# Designing a minibinder for 2-oxo-4-hydroxy-4-carboxy-5-ureidoimidazoline decarboxylase

The target is 2-oxo-4-hydroxy-4-carboxy-5-ureidoimidazoline decarboxylase from Pseudomonadota.

Target sequence: MIINLDIPNHRFSCPRPSQMDQAEFVECFGIIFEHSSWIVSEAWHAGLTAHDDYADGLFSSFVDIVEDVGYEAKLLLLRAHPDLAGRLAQQGETTDFSISEQHSAGLDYCSQEEIREFYHLNQRYTDKFGFPFILAVQGLERVEILKIFRKRVENEMENEFDEAIRQVFKIARLRLSQIKLA

Starting binder sequence: SEEEDEEEAEELYEELLEKFEAAVAAAPEELSGSEKRKELRRLFDELTAEVEDNDEAQQLFHNRVMPDINYFR

Folding the sequences together gives this model.
Amino acid sequence: MIINLDIPNHRFSCPRPSQMDQAEFVECFGIIFEHSSWIVSEAWHAGLTAHDDYADGLFSSFVDIVEDVGYEAKLLLLRAHPDLAGRLAQQGETTDFSISEQHSAGLDYCSQEEIREFYHLNQRYTDKFGFPFILAVQGLERVEILKIFRKRVENEMENEFDEAIRQVFKIARLRLSQIKLA
Amino acid sequence: SEEEDEEEAEELYEELLEKFEAAVAAAPEELSGSEKRKELRRLFDELTAEVEDNDEAQQLFHNRVMPDINYFR
């Protein structure tokens, strides 16, 4: 797993993930991948052991599931995510994590010029790559997000596909760090 | 005390690490990425079970050893 985040390797102990039934496990963790709880369910079916009771071990089991699926399943995973401009322009619903993440980055305070640039970049990106722009925005400001967006729209298809998957993992790992069990 | 608990956990961790390294050295040489990762996770689980009652020792092993295991892809 190649995610360079300074996140504690939290121990889940009440209950331990390795001792949960499927319904309980998916209820607790199924939300960390946007509309893609099948990843969490498949990890449970593959069998959880003691190393899955720690956040880094558990997350590596989820990464294994995603890395083992084919291109089309990965593309569906990417397409399940709302784009960065989606909340600004659309009436659609997002998960609680997605809404909170966008608020923490200050995207609610964008100028009209920034909003227009986000929409132009979003249209270019989606037209070019066929999936939404995905970025873990926690800890970033609007200016940084725009710089990243401008650079990524210029990427080659295969490089951007891989980067989008890495961002899905980064988002999911950050969401996992926010899950507290009783 | 916390210092005594941390010192005890570090000693247990070092004992487990020696056993883990010895088991790695004894493992079949031709294991490839995924197979090696699975075998090392199995050994990891067996060794951490030996200190199931010492949460700090388990945390040290999970923090320091599991990343090395997970690099085998």

Every structure and binding outcome here comes from prediction, not measurement.

## Binder helices 2 and 3

Q: In round 1, what do R41E and F44P in helix 2 do alongside D55E in helix 3?

A: They are predicted to diminish binding, so the starting design remains the baseline, the best so far. Neither version docks reliably, leaving no contacts to compare, although proline generally disrupts helices.

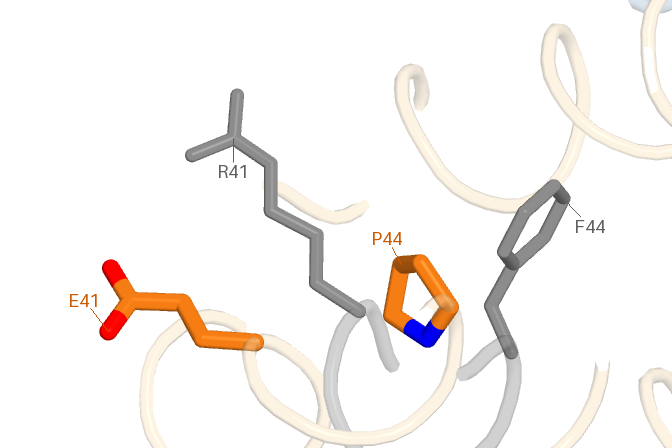
R41E and F44P appear with the old binder overlaid on the new pose, old side chains gray and new ones orange; target residues, blue in close-ups, are too distant to draw. The close-ups each come from a single predicted structure, whose polar contacts are dashed; the discussion ignores those that don't recur across predictions.

Q: How does R37N in helix 2 fare in round 2?

A: The substitution is predicted to be damaging. A long, positive side chain becomes a short, neutral one, but the docking is too uncertain to identify a lost partner.

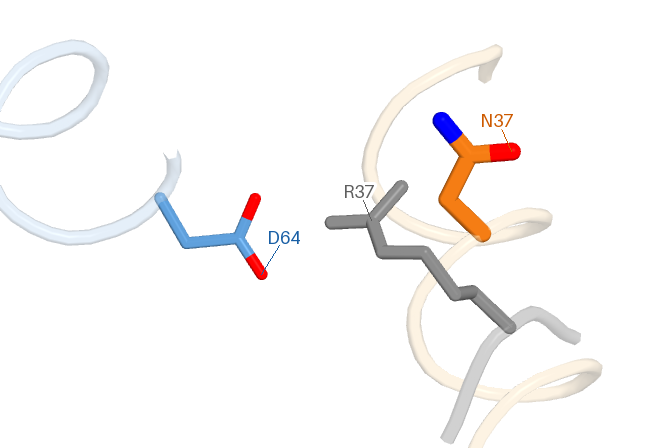
R37N is shown with target D64.

Q: What does round 3 show for N63V in helix 3?

A: Valine is predicted to destabilize the complex. Its side chain cannot hydrogen-bond as asparagine's does, though no dependable structure links that to the result.

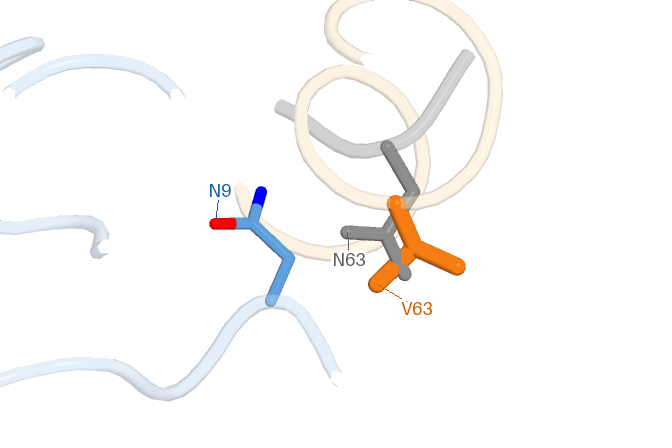
N63V is shown with target N9.

Q: What happens when round 4 combines D45S in helix 2 with D55N and N70F in helix 3?

A: The combination is predicted to diminish binding. It removes two negative charges and adds an aromatic ring, and these effects cannot be separated.

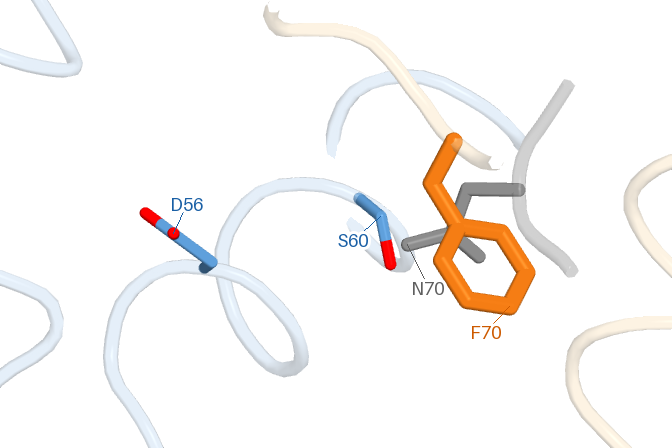
N70F appears with target D56 and S60.

Q: What comes of R37K, R41M and D45V, all in helix 2, in round 5?

A: Together they are predicted to be damaging. One helix face becomes more hydrophobic, yet the binder still finds no convincing place on the target.

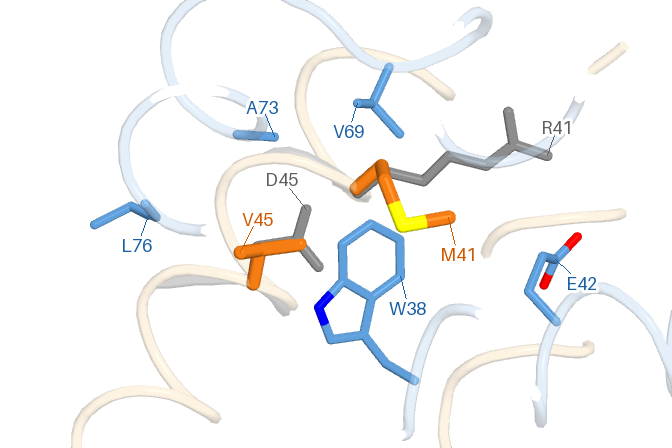
D45V and R41M appear with target W38, E42, V69, A73 and L76, the old binder overlaid on the new pose.

## Helix 3 and the binder's tail

Q: Round 6 joins D55T and Y71L in helix 3 with R73A in the terminal loop. What follows?

A: The set is predicted to destabilize the complex. Two charges and an aromatic ring disappear, but no trustworthy contacts show which loss matters.

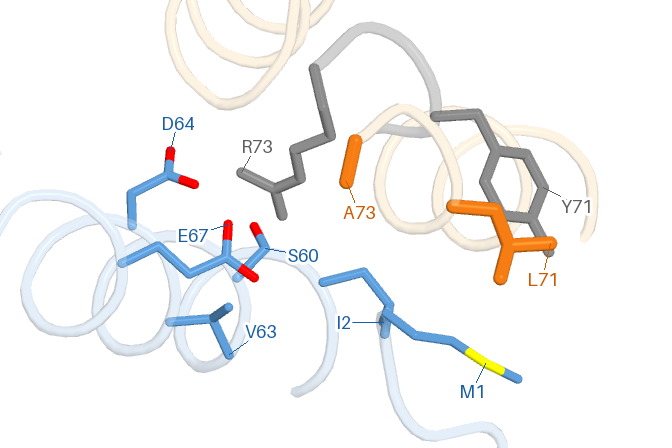
R73A and Y71L appear with target M1, I2, S60, V63, D64 and E67.

Q: What about R73K alone, in round 7?

A: Lysine is predicted to diminish binding. The charge is unchanged, so arginine's reach or broader hydrogen-bonding group may matter, though neither design docks clearly.

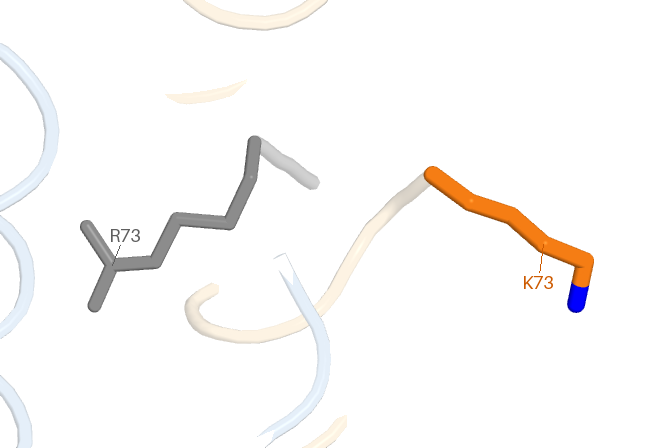
R73K appears with the old binder overlaid on the new pose and no target residue near enough to draw.

Q: How do D55N, Q59E and H62L in helix 3 perform in round 8?

A: They are predicted to be damaging. A negative charge moves one turn along the helix and leucine replaces a polar ring, with no reliable interface to explain the outcome.

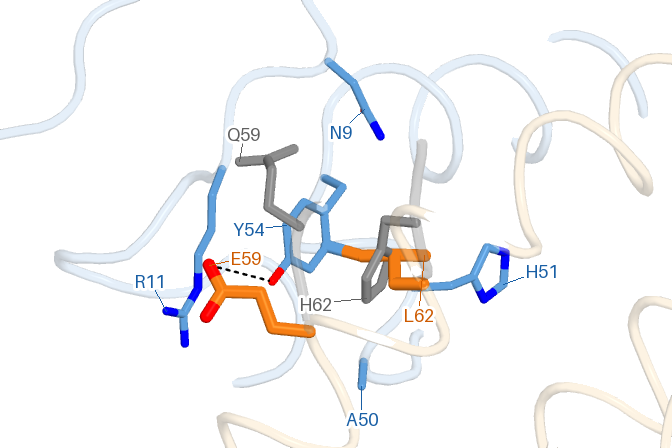
H62L and Q59E appear with target N9, R11, A50, H51 and Y54.

## Binder positions 45 and 59 and their helices

Q: What results in round 9 from D45N in helix 2 with Q59L and H62I in helix 3?

A: This trio is predicted to destabilize the complex. It neutralizes an acid and makes two polar positions hydrophobic, and the binder's placement stays unresolved.

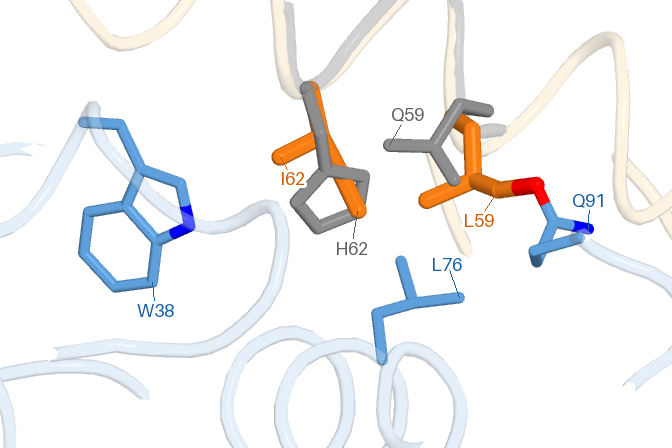
H62I and Q59L appear with target W38, L76 and Q91, the old binder overlaid on the new pose.

Q: What does D45N do by itself in round 10?

A: It is predicted to boost binding and enters the baseline. The binder now has a credible pose, with N45 resting against target T49. Asparagine is about the size of aspartate but is neutral and can donate hydrogen bonds, which may suit this target loop. The loss in round 9 therefore points to Q59L, H62I or both.

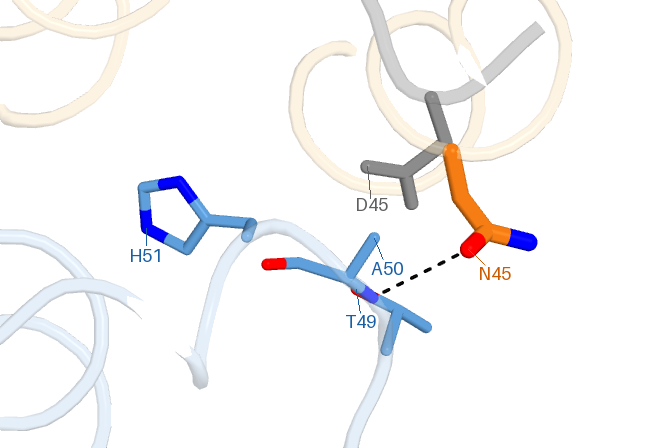
D45N is shown with target T49, A50 and H51.

Q: How does this baseline respond to Q59L in round 11?

A: The substitution is predicted to be highly damaging and is dropped. Binder Q59 hydrogen-bonds to the backbone of target N9 and lies against target Y54. Leucine cannot make that bond, which may be part of why the docking becomes uncertain again.

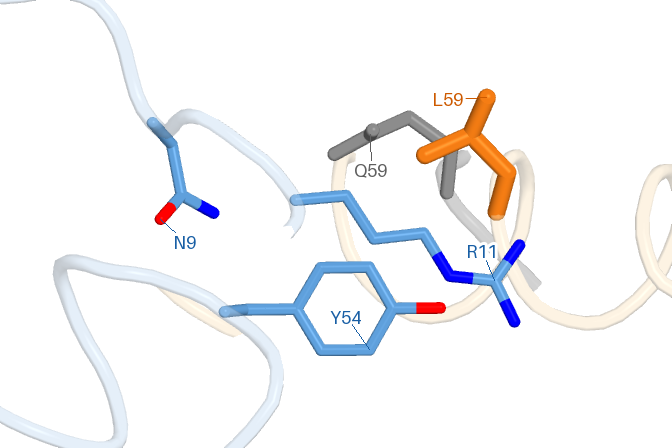
Q59L is shown with target N9, R11 and Y54.

Q: In round 12, what is the effect of N45S in helix 2 with D55E and V65Q in helix 3?

A: They are predicted to diminish binding sharply. In the baseline, N45 meets target T49, D55 forms a salt bridge with target R11, and V65 has no consistent partner. The variant loses its defined pose. Side-chain length at 45 or 55 could matter, but neither change is tested alone.

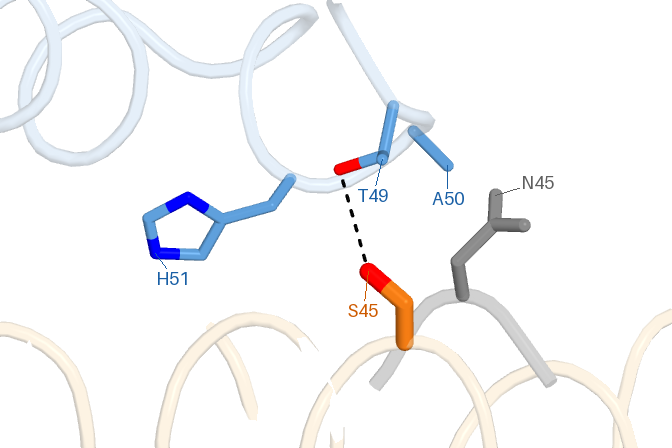
N45S appears with target T49, A50 and H51.

Q: Round 13 brings S34M and F44M in helix 2 and N70T in helix 3. How do they fare?

A: They are predicted to destabilize the complex greatly, leaving the baseline unchanged. Beforehand, binder S34 only grazes target D68, F44 sits against target H51 and Y54, and N70 hydrogen-bonds to target S60. Afterward, no clear docking remains. Losing the aromatic ring or the amide could be responsible.

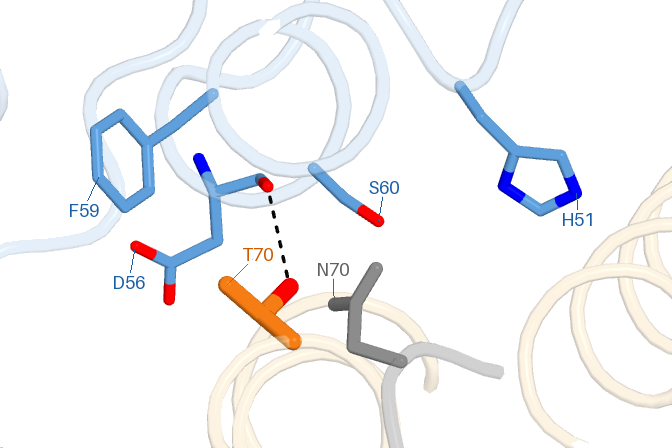
N70T appears with target H51, D56, F59 and S60.

## Along binder helix 3

Q: What does Y71Q, near the end of helix 3, do in round 14?

A: It is predicted to boost binding strongly and is carried forward. The tyrosine only brushes target M1, and glutamine has no steady partner, so the benefit seems indirect. The binder shifts, and its R73 gains hydrogen bonds to the side chain and backbone of target S60, plus packing against target V63. This apparently outweighs losing binder R37's salt bridge to target E67 and binder H62's hydrogen bond to target H51.

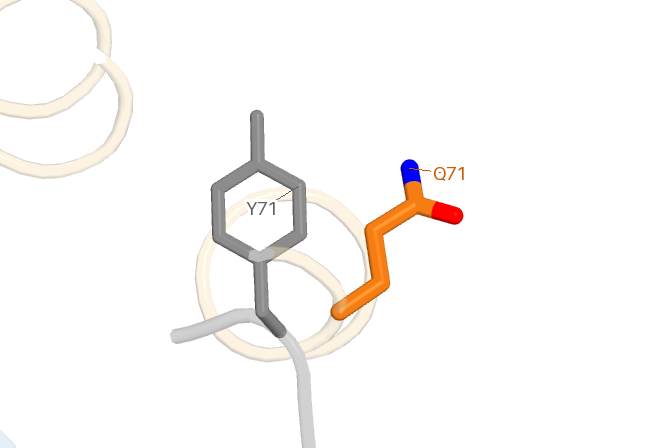
Y71Q is shown with no target residue near enough to draw.

Q: What happens with Q58E, Q59Y and P67M in round 15?

A: The set is predicted to be advantageous, and all three join the baseline. Where Q58 scarcely reaches target R11 and Y54, E58 forms a salt bridge with the arginine and both hydrogen-bonds to and leans on the tyrosine. Binder Y59 gives up glutamine's bond to the target backbone but lies against target N9 and Y54.

Position 67 has no lasting target contact either way, though removing proline may steady the helix. Some contacts elsewhere lapse, including binder F44's with target Y54. No single substitution can take the credit.

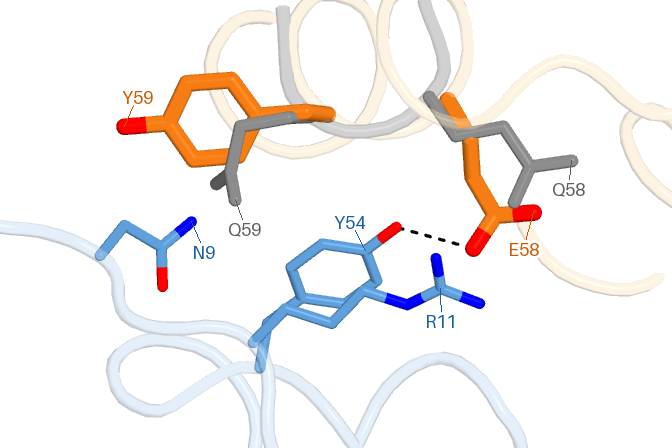
Q59Y and Q58E appear with target N9, R11 and Y54.

Q: How do A57V, Y59L and M67P work out in round 16?

A: They are predicted to be severely damaging and are discarded. Binder L59 still touches target Y54 but loses target N9, while positions 57 and 67 remain without steady partners. Binder N45 loses its hydrogen bonds to target T49 and H51, and R73 its bond to the backbone of target S60. Round 11 makes leucine a suspect, but the restored proline or the valine may contribute.

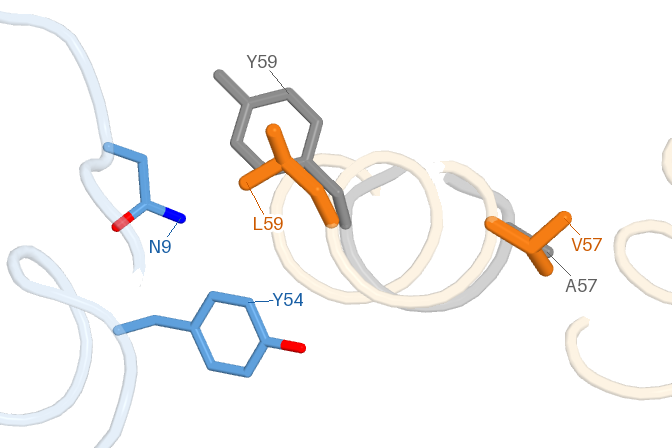
Y59L and A57V appear with target N9 and Y54.

## Binder position 37

Q: What does R37H in helix 2 do in round 17?

A: Histidine is predicted to destabilize the complex markedly, so arginine stays. In the current baseline, R37 forms salt bridges with target D64 and E67, whereas the variant cannot be placed reliably. Shorter and mostly uncharged, histidine probably cannot serve this acidic patch, a reading that also fits R37N.

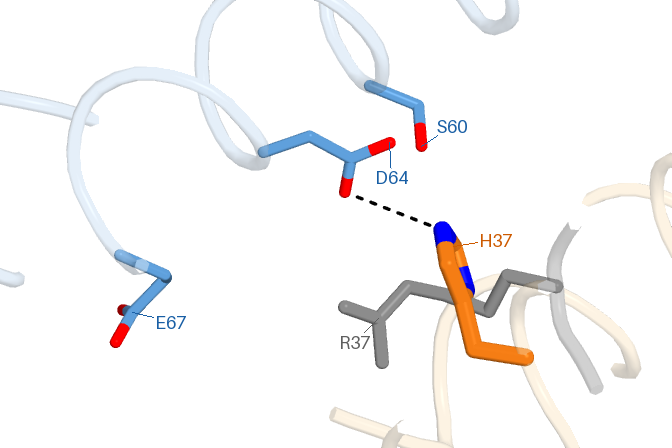
R37H is shown with target S60, D64 and E67.

## The whole interface

The best design comes from round 15. It carries D45N, Q58E, Q59Y, P67M and Y71Q, and is predicted to bind far better than the start.

Final sequence: SEEEDEEEAEELYEELLEKFEAAVAAAPEELSGSEKRKELRRLFNELTAEVEDNDEAEYLFHNRVMMDINQFR

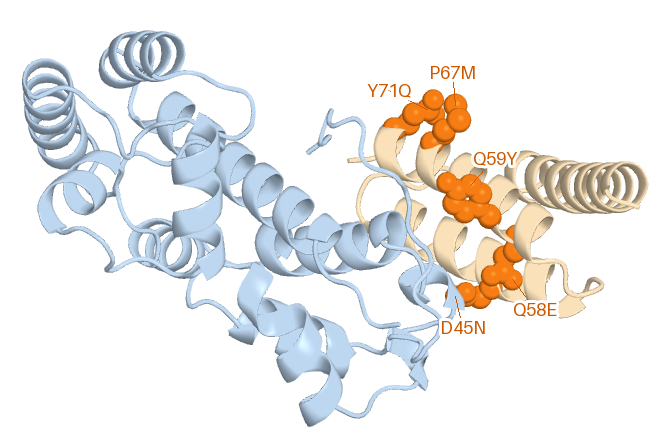
The final complex shows the target in pale blue and the binder in pale orange, with side chains that differ from the start as orange spheres.

The predictions favor arginines at binder positions 37 and 73, facing target D64 and E67, and acids at 55 and 58, facing target R11. They favor a neutral amide at 45, bonding to target T49 and the backbone of target H51, and rings at 44, 59 and 62 against the target's N9, H51 and Y54 patch. Binder R41, N63 and M66 add contacts with target D52, N9 and D56, respectively. Support for the residues at 44, 55, 58 and 62, and for tyrosine at 59, rests on modelled contacts and grouped substitutions.

At the edge of the interface, the predictions prefer glutamine to tyrosine at binder position 71. They disfavor aspartate at 45, leucine at 59, valine at 63, lysine at 73 and shorter, neutral residues at 37, and, less certainly, proline within either contacting helix.